A tryptophan sat among the greasy helical side chains of a bacterial phosphoglycerate mutase, on the surface that a 123-residue nanobody was designed to cover. The structures here were all modelled, and every verdict on binding was a computed prediction, never a measurement.

Target: MKIGLVRHFKVKKDNPGMALLSQKEVMQWFAEYDEADIKTGEVDLGGIAWTRCYASDLPRAVKTAETIYDGENIRTAALREIPIYPVFRGEAKMPFWCWAFILRVAWLLNHPSQLEGKKAVQARISTLLDDILLKGGEDVLIVGHAAFMLFMRKELVNRGFRGPALRTIANGRLYVFEKAEGSEIGL

Starting nanobody: QVQLQESGGGLVQAGGSLRLSCAASGQTSSIFIMGWFRQAPGKEREFVALIIWSSGSAYYADSVQGRFTISRDNAETTVYLQMNSLKPEDTAVYYCAASKGFLSDVNPEIYYWGQGTQVTVSS

Computed backbone of the complex, before any changes:
């Protein structure tokens, strides 16, 4: 069985660069990012006959799946990116990448401001993979998001899949994970 | 691999000063941001200050703005936190953090932490 992971195509939204932003402005930037269109391209699907396709229900992932997969894709909120929540009450302004650093560190530390922590993400991934693996079909394409795919890889490996390390995740690139048919017995 | 080592913590009277250091070692050439977080007993770890490595631009939490200064030494891949006008509420373990360059989305696996250094401000 093969599982292919694809990160959505690049979003048509300019990087804020070094512009100074408040936390509110950064949260608004994320909201606009979620609604923005994509820069369509092509994905080398590895010559594999993908029999099912699952996509995050966020517009960038839906549009990517519709571009690269011939057929009906299953859209689910269970594939959404790990959400980011505000952590401060102040008026501090800093570049976007400083906010990204602070907010993601808050998530990594299980800060209470981050409403979907590591355990909740792991549970969401586990339930999703249980459903995907039980429905049959041999080869499944999954269109999702970078941070979520990092944790999905960990669960796939824990379930006996082999595939590439996901240290950097390129937009519109296929990453293939494979499990031999008999490996369930050897667990 | 990046290793971070903090130093310079200690006991100081309210209104006093301390200077913390954080030396980075290992594969440091791609460090994009370094900064400081702190954790008081029974509280969550909170942001204090950060510096963007390429520009040297520094940014602060509101609670320390005007009292604390973050700076860098490019030659040694070291950051400093000068803490002035210290208050009892600044008492915490101070942790150095670093991140290598970003993808366009946030990537949680590129973060590095020191072991922490204790700062105690007595009244």
């Amino acid at each position: 069985m093969k599982i292919g992971l694809v990160r959505h195509f690049k979003v048509k939204k300019d990087n804020p660069g070094m512009a100074l932003l408040s936390q509110k402005e950064v949260m608004q930037w994320f909201a606009e990012y979620d609604e923005a269109d994509i820069k369509t391209g092509e994905v080398d699907l590895g010559g594999i006959a993908w029999t099912r396709c699952y996509a995050s229900d966020l517009p960038r992932a839906v549009k990517t799946a519709e571009t690269i997969y011939d057929g009906e894709n299953i859209r689910t909120a269970a594939l959404r990116e790990i959400p980011i929540y505000p952590v401060f009450r102040g008026e501090a302004k800093m570049p976007f990448w400083c906010w990204a650093f602070i907010l993601r560190v808050a998530w990594l530390l299980n800060h209470p401001s981050q409403l979907e922590g590591k355990k909740a993400v792991q549970a969401r991934i586990s339930t999703l993979l249980d459903d995907i693996l039980l429905k049959g079909g041999e080869d499944v394409l999954i269109v999702g998001h970078a941070a979520f795919m990092l944790f999905m890889r960990k669960e796939l490996v824990n379930r006996g899949f082999r595939g590439p390390a996901l240290r950097t995740i390129a937009n519109g690139r296929l990453y293939v994970f494979e499990k031999a048919e008999g490996s369930e017995i050897g667990l | 691999q990046v290793q971070l080592q903090e130093s310079g913590g200690g006991l100081v009277q309210a209104g006093g000063s301390l200077r913390l250091s954080c030396a980075a070692s290992g594969q440091t050439s791609s460090i994009f941001i370094m900064g400081w977080f702190r954790q008081a007993p029974g509280k969550e770890r909170e942001f204090v200050a950060l510096i963007i490595w390429s520009s040297g631009s520094a940014y602060y939490a509101d609670s320390v703005q005007g009292r604390f200064t973050i700076s860098r030494d490019n030659a040694e891949t070291t950051v400093y936190l000068q803490m002035n006008s210290l208050k009892p509420e600044d008492t915490a373990v101070y942790y150095c953090a670093a991140s290598k360059g970003f993808l366009s989305d946030v990537n949680p696996e590129i973060y590095y932490w020191g072991q922490g250094t204790q700062v105690t401000v007595s009244s």

Numbering runs sequentially along each chain, not by an antibody scheme. That tryptophan, target Trp97, lay near target Phe101 and Val105, which the nanobody met with both loops and framework. Each trial made swaps in the baseline, the best nanobody so far.

The first trial combined Ser99Gly, Asp105Glu and Asn107Leu in CDR3. Ser99 had rested on target Phe101, Asp105 lay near the like-charged target Glu81, and Asn107 grazed target Leu150 and Arg167. Basically, the swaps pushed predicted binding downward, and the baseline stayed. Glu105 formed a salt bridge with target Arg7, but Gly99 and Leu107 hardly reached the target, so lost packing may have outweighed the new charge pair.

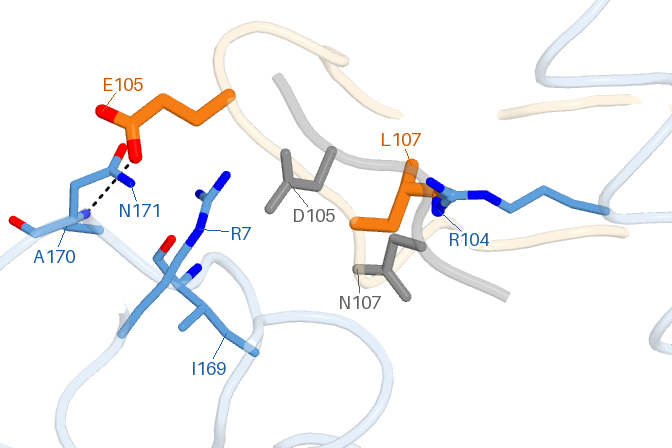
Asp105Glu and Asn107Leu near target Arg7 and Arg104, with the old binder laid onto the new pose, old side chains gray, new ones orange and target residues blue. Dashes in these pictures mark polar contacts in a single prediction; only those that persist from model to model count as bonds in the text.

The second trial paired Glu109Leu with Tyr111Ile, also in CDR3. Glu109 had no steady partner, while Tyr111 lay across target Phe101, Arg104, Val105 and Leu108. This variant was a stronger predicted binder and became the baseline. Leu109 packed against target Arg167, Ile111 kept target Phe101 and Val105, and binder Leu103 gained target Leu150 and Ile169. Trading an idle charge for a hydrocarbon plausibly helped the loop settle.

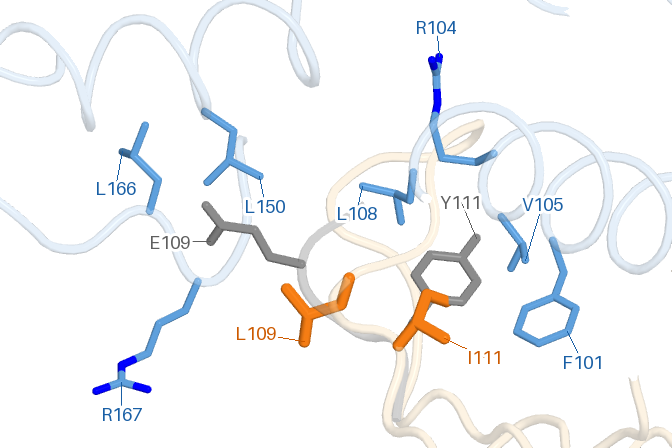
Tyr111Ile and Glu109Leu with target Phe101, Val105 and Arg167.

The third trial, Ile111Tyr, restored the original residue where isoleucine touched target Phe101 and Val105. Its computed effect on binding was about nil, so Ile111 stayed. Tyrosine regained target Arg104 and Leu108 without benefit, which pointed to Leu109 as the source of the previous gain.

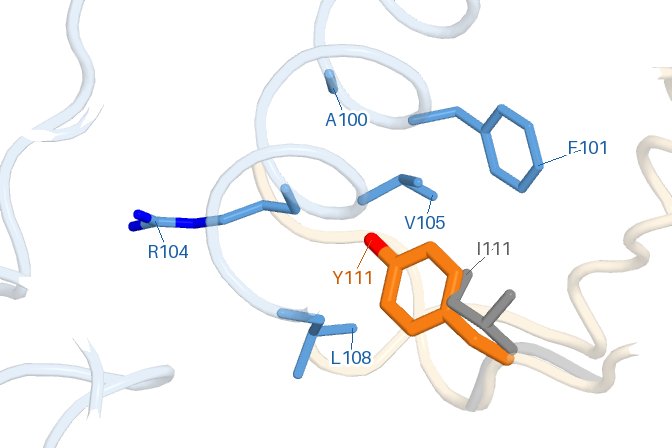
Ile111Tyr with target Phe101, Arg104, Val105 and Leu108.

The fourth trial made Leu50Tyr in CDR2, where leucine nestled against target Cys98 and Ile102. The swap drove predicted binding sharply downward and was dropped. No trustworthy pose emerged, so the new contacts were unknown. The ring may have been too bulky for this spot.

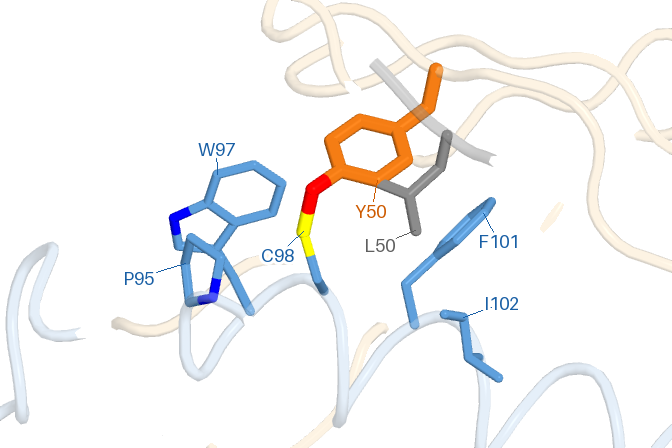
Leu50Tyr with target Cys98, Phe101 and Ile102.

The fifth trial was Ser99Leu, at the serine resting on target Phe101. The variant was expected to bind more strongly than the baseline, and replaced it. Leu99 kept the same partner, probably offering the aromatic ring more nonpolar surface, although contacts elsewhere in CDR3 also shifted.

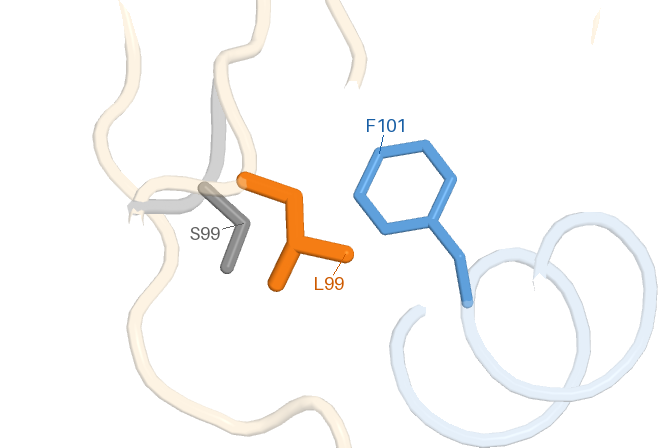
Ser99Leu beside target Phe101.

The sixth trial joined Leu50Asn to Pro108Leu. Leu50 had touched target Cys98 and Ile102, and CDR3's Pro108 lay on target Ala100 and Phe101. The predicted effect was favorable, and both swaps were kept. Asn50 packed on target Cys98 and Phe101, while Leu108 reached a different patch, target Ala146 and Leu150. Removing proline may have let the loop rearrange, but the trial could not divide the credit.

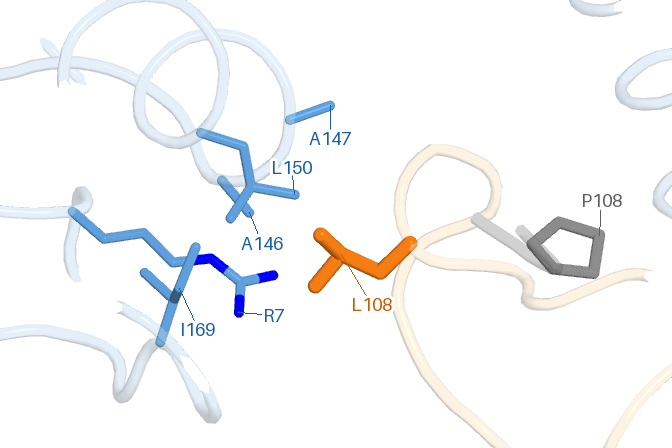
Pro108Leu near target Ala146, Ala147 and Leu150, with the old binder laid onto the new pose.

The seventh trial tried Ser104Ile and Leu109Tyr in CDR3. Ser104 only brushed target Trp97, and Leu109 by now sat against target Trp97, Ala100 and Arg104. Together they pushed modelled binding far downward, and neither was kept. Ile104 found target Trp29, Phe96 and Trp97, and Tyr109 turned toward target Ala147 and Leu150. Meanwhile binder Leu103 lost target Trp97, and binder Val106 lost target Phe30 and Ile84. The added bulk seemed to displace well-seated neighbors.

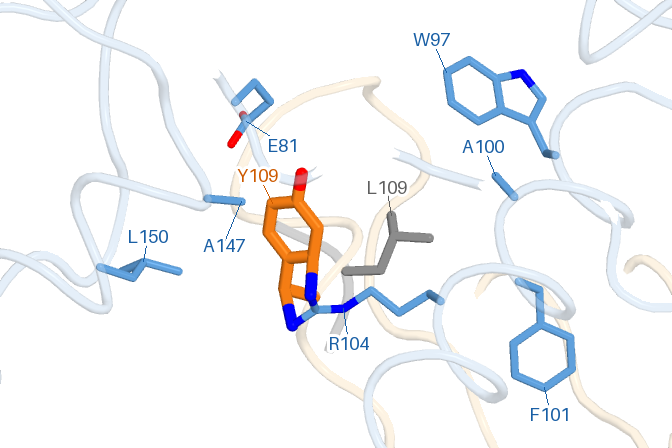
Leu109Tyr with target Trp97, Arg104, Ala147 and Leu150.

The eighth trial made Val106Pro, where CDR3's valine touched target Phe30, Ile84, Phe96 and Ala100. The variant was predicted to bind about as well as the baseline, which stayed. Proline lay among target Trp29, Phe30, Tyr33, Phe96 and Trp97, but binder Asn107 lost its hydrogen bond to the backbone of target Ile82. Gain and loss may have cancelled.

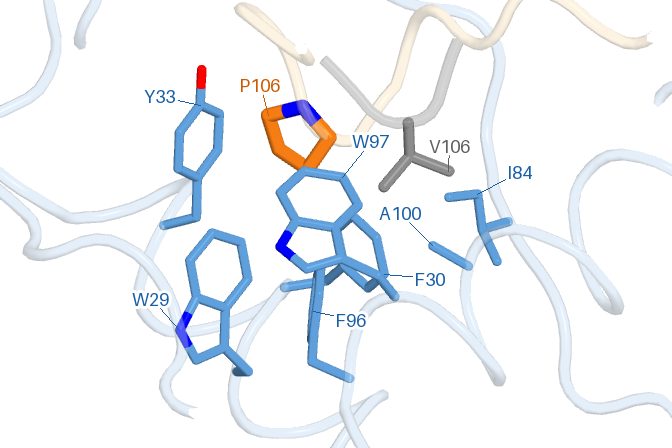
Val106Pro among target Trp29, Phe30, Tyr33, Phe96 and Trp97.

The ninth trial combined Phe32Lys, Val106Pro and Asn107Asp. CDR1's Phe32 had packed on target Trp97, and Val106 in the hollow by target Phe30. Asn107 touched target Glu81 and Ala147, and hydrogen-bonded to target Ile82 and Arg104. The computed effect was strongly unfavorable, leaving the baseline unchanged. Lys32 found no steady partner, and Pro106 kept aromatic neighbors. Asp107 made salt bridges with target Arg7 and Arg60, but sat near the like-charged target Glu81 and gave up Asn107's hydrogen bonds. Since proline alone had been tolerated, the lysine or aspartate was the likelier cause.

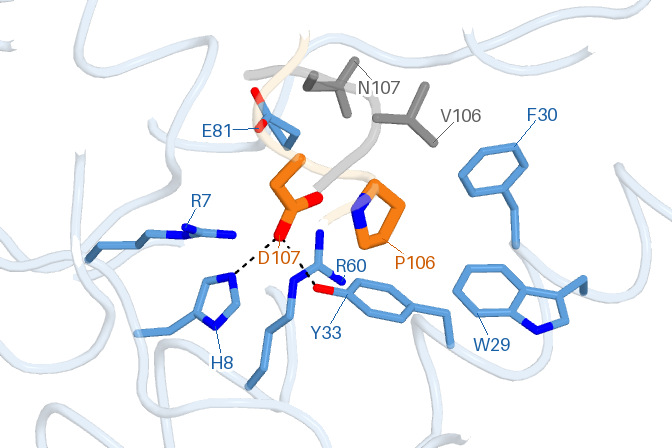
Asn107Asp and Val106Pro near target Arg7, Phe30, Arg60 and Glu81, with the old binder laid onto the new pose.

The tenth trial brought together Phe102Pro, Val106Pro and Asn107Arg. CDR3's Phe102 had no lasting contact, Val106 sat by target Phe30 and Phe96, and Asn107 bonded to target Ile82 and Arg104. These swaps moved predicted binding upward, and all three entered the baseline. Pro102 stayed clear of the target, while Pro106 packed on target Phe30, Phe96, Trp97 and Ala100. Arg107 preserved the hydrogen bonds and stretched along target Glu81, Ile82, Ile84 and Ala147. Its length and charge plausibly suited that spot, though the prolines may also have helped by stiffening the loop.

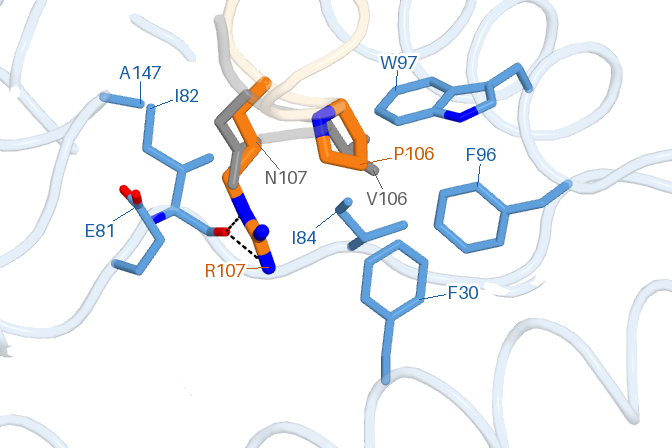
Asn107Arg and Val106Pro with target Phe30, Glu81, Ile82, Ile84 and Trp97.

The eleventh trial paired Ile33Ala with Leu99Thr. Both old residues touched target Phe101, and CDR1's Ile33 also met target Trp97 and Cys98. The variant was a weaker predicted binder and was set aside. Both smaller side chains still reached target Phe101, but Ala33 lost target Cys98, suggesting thinner cover over the helix.

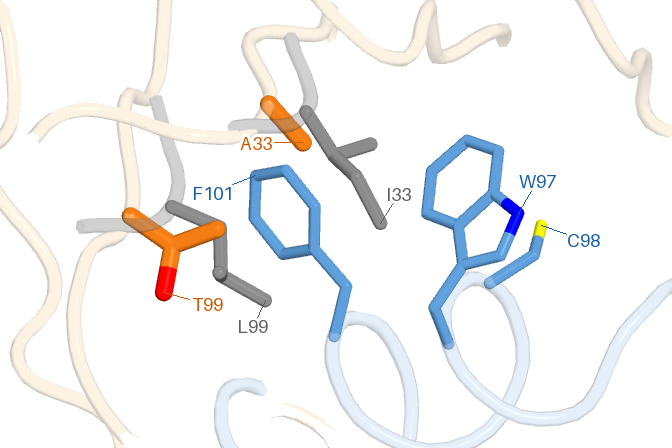
Ile33Ala and Leu99Thr with target Trp97, Cys98 and Phe101.

The twelfth trial, Leu108Gly, removed the side chain lying on target Ala147 and Leu150. The modelled effect was unfavorable, so leucine stayed. Glycine merely skimmed target Arg104 and Ala147, and binder Arg107 slipped off target Ile82. Leucine probably both filled its patch and steadied its neighbor.

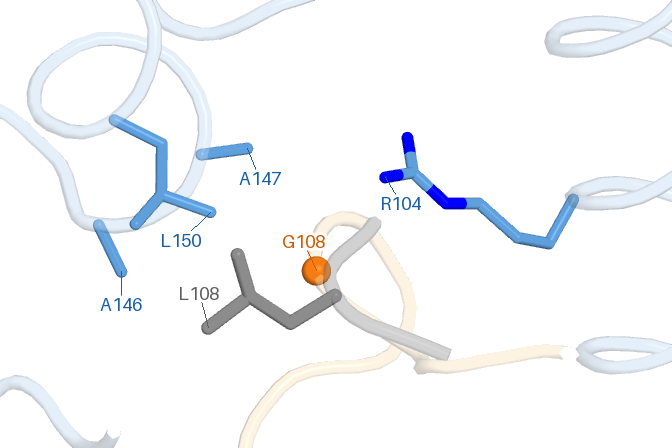
Leu108Gly with target Arg104, Ala147 and Leu150.

The thirteenth trial made Asn50Leu, Leu99Pro and Arg107Ser. Asn50 was by now hydrogen-bonded to the backbone of target Cys98, Leu99 lay on target Phe101, and Arg107 ran along target Glu81, Ile82 and Ile84. The set sent predicted binding steeply downward and was discarded. Leu50 returned to target Cys98 and Ile102 without the hydrogen bond, Pro99 still met target Phe101, and Ser107 scarcely touched anything. Lost polar anchors were a likely cost, though proline might also have strained the loop.

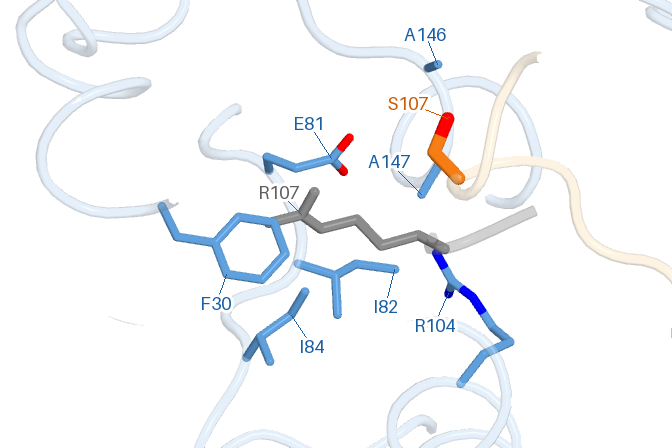
Arg107Ser with target Glu81, Ile82, Ile84 and Ala147.

The fourteenth trial tested Tyr59Trp and Asp105Asn. CDR2's Tyr59 covered target Leu20, Met94, Pro95 and Cys98, while Asp105, still near target Glu81, now formed a salt bridge with target Arg7. The variant was computed to bind more weakly than the baseline, which held. Trp59 found no new partners, Asn105 lost the salt bridge, and binder Asp62 came away from target Gly90 and Glu91. Either the missing charge or the larger ring could have been responsible.

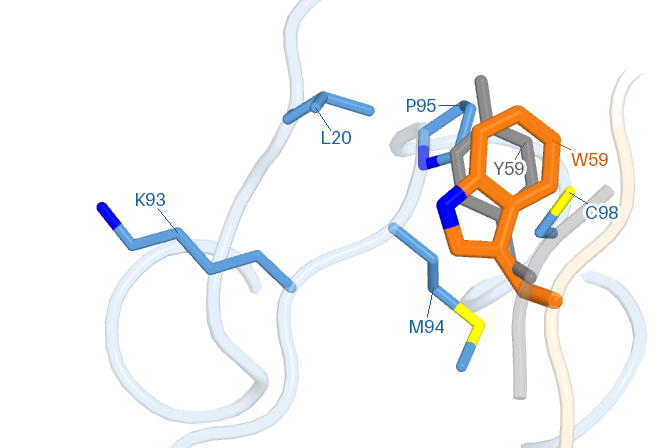
Tyr59Trp with target Leu20, Met94, Pro95 and Cys98.

The fifteenth trial combined Ile33Val and Ile52Trp. Ile33 spanned target Trp97, Cys98 and Phe101, and CDR2's Ile52 touched target Pro95 and Cys98. The predicted effect was heavily unfavorable, and the baseline stood. Both positions lost target Cys98, Trp52 leaned on target Trp97 instead, and binder Asp62 lost its hydrogen bonds to the target backbone. The large ring may have levered that edge of the interface apart.

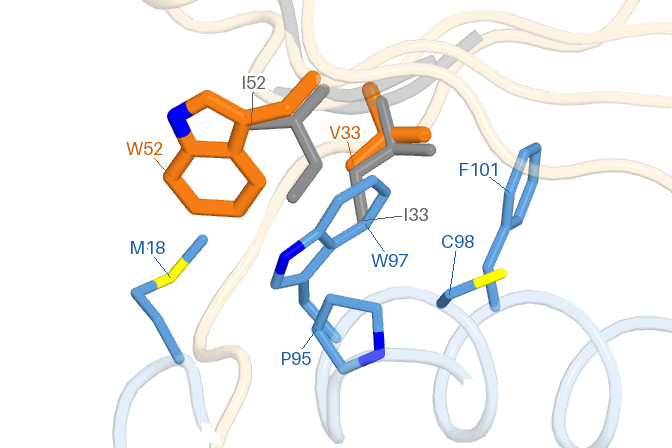
Ile33Val and Ile52Trp with target Pro95, Trp97, Cys98 and Phe101.

The best design was therefore the tenth trial's, carrying Leu50Asn, Ser99Leu, Phe102Pro, Val106Pro, Asn107Arg, Pro108Leu, Glu109Leu and Tyr111Ile. It was predicted to bind far better than the start, with a confidently modelled interface.

Final nanobody: QVQLQESGGGLVQAGGSLRLSCAASGQTSSIFIMGWFRQAPGKEREFVANIIWSSGSAYYADSVQGRFTISRDNAETTVYLQMNSLKPEDTAVYYCAALKGPLSDPRLLIIYWGQGTQVTVSS

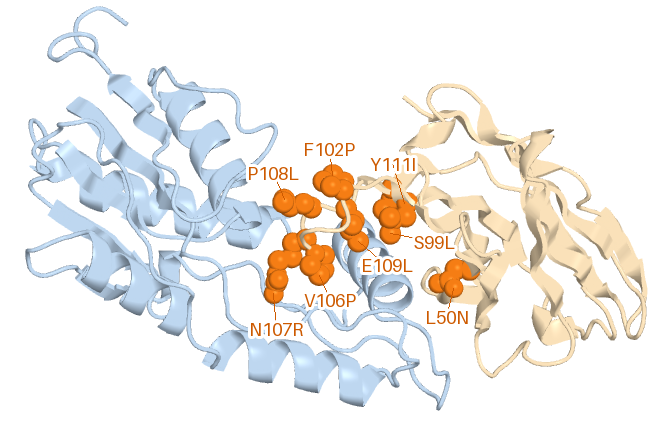
The whole final complex, with the target pale blue, the binder pale orange and side chains that differ from the start as orange spheres.

Overall, the predictions favored medium-sized aliphatic side chains over the target's Trp97, Cys98 and Phe101: isoleucine at binder positions 33 and 52, and leucine at 99 and 109. Leucine at binder 108 covered target Ala147 and Leu150. Binder 106 accepted valine or proline, and 111 isoleucine or tyrosine, while Phe37, Phe47, Tyr59 and Trp113 supplied aromatic packing throughout.

The favored polar residues had specific partners, though none was tested alone. Binder Asn50 bonded to the backbone of target Cys98, Arg107 to that of target Ile82, and Asp62 to that of target Glu91 and Ala92, while Asp105 paired with target Arg7. The predictions argued against tyrosine at binder 50 and glycine at 108. Less directly, they disfavored large rings at 52 and 109, smaller residues at 33 and 99, and aspartate or serine at 107. New contacts, even salt bridges, did not pay when established ones were lost alongside them.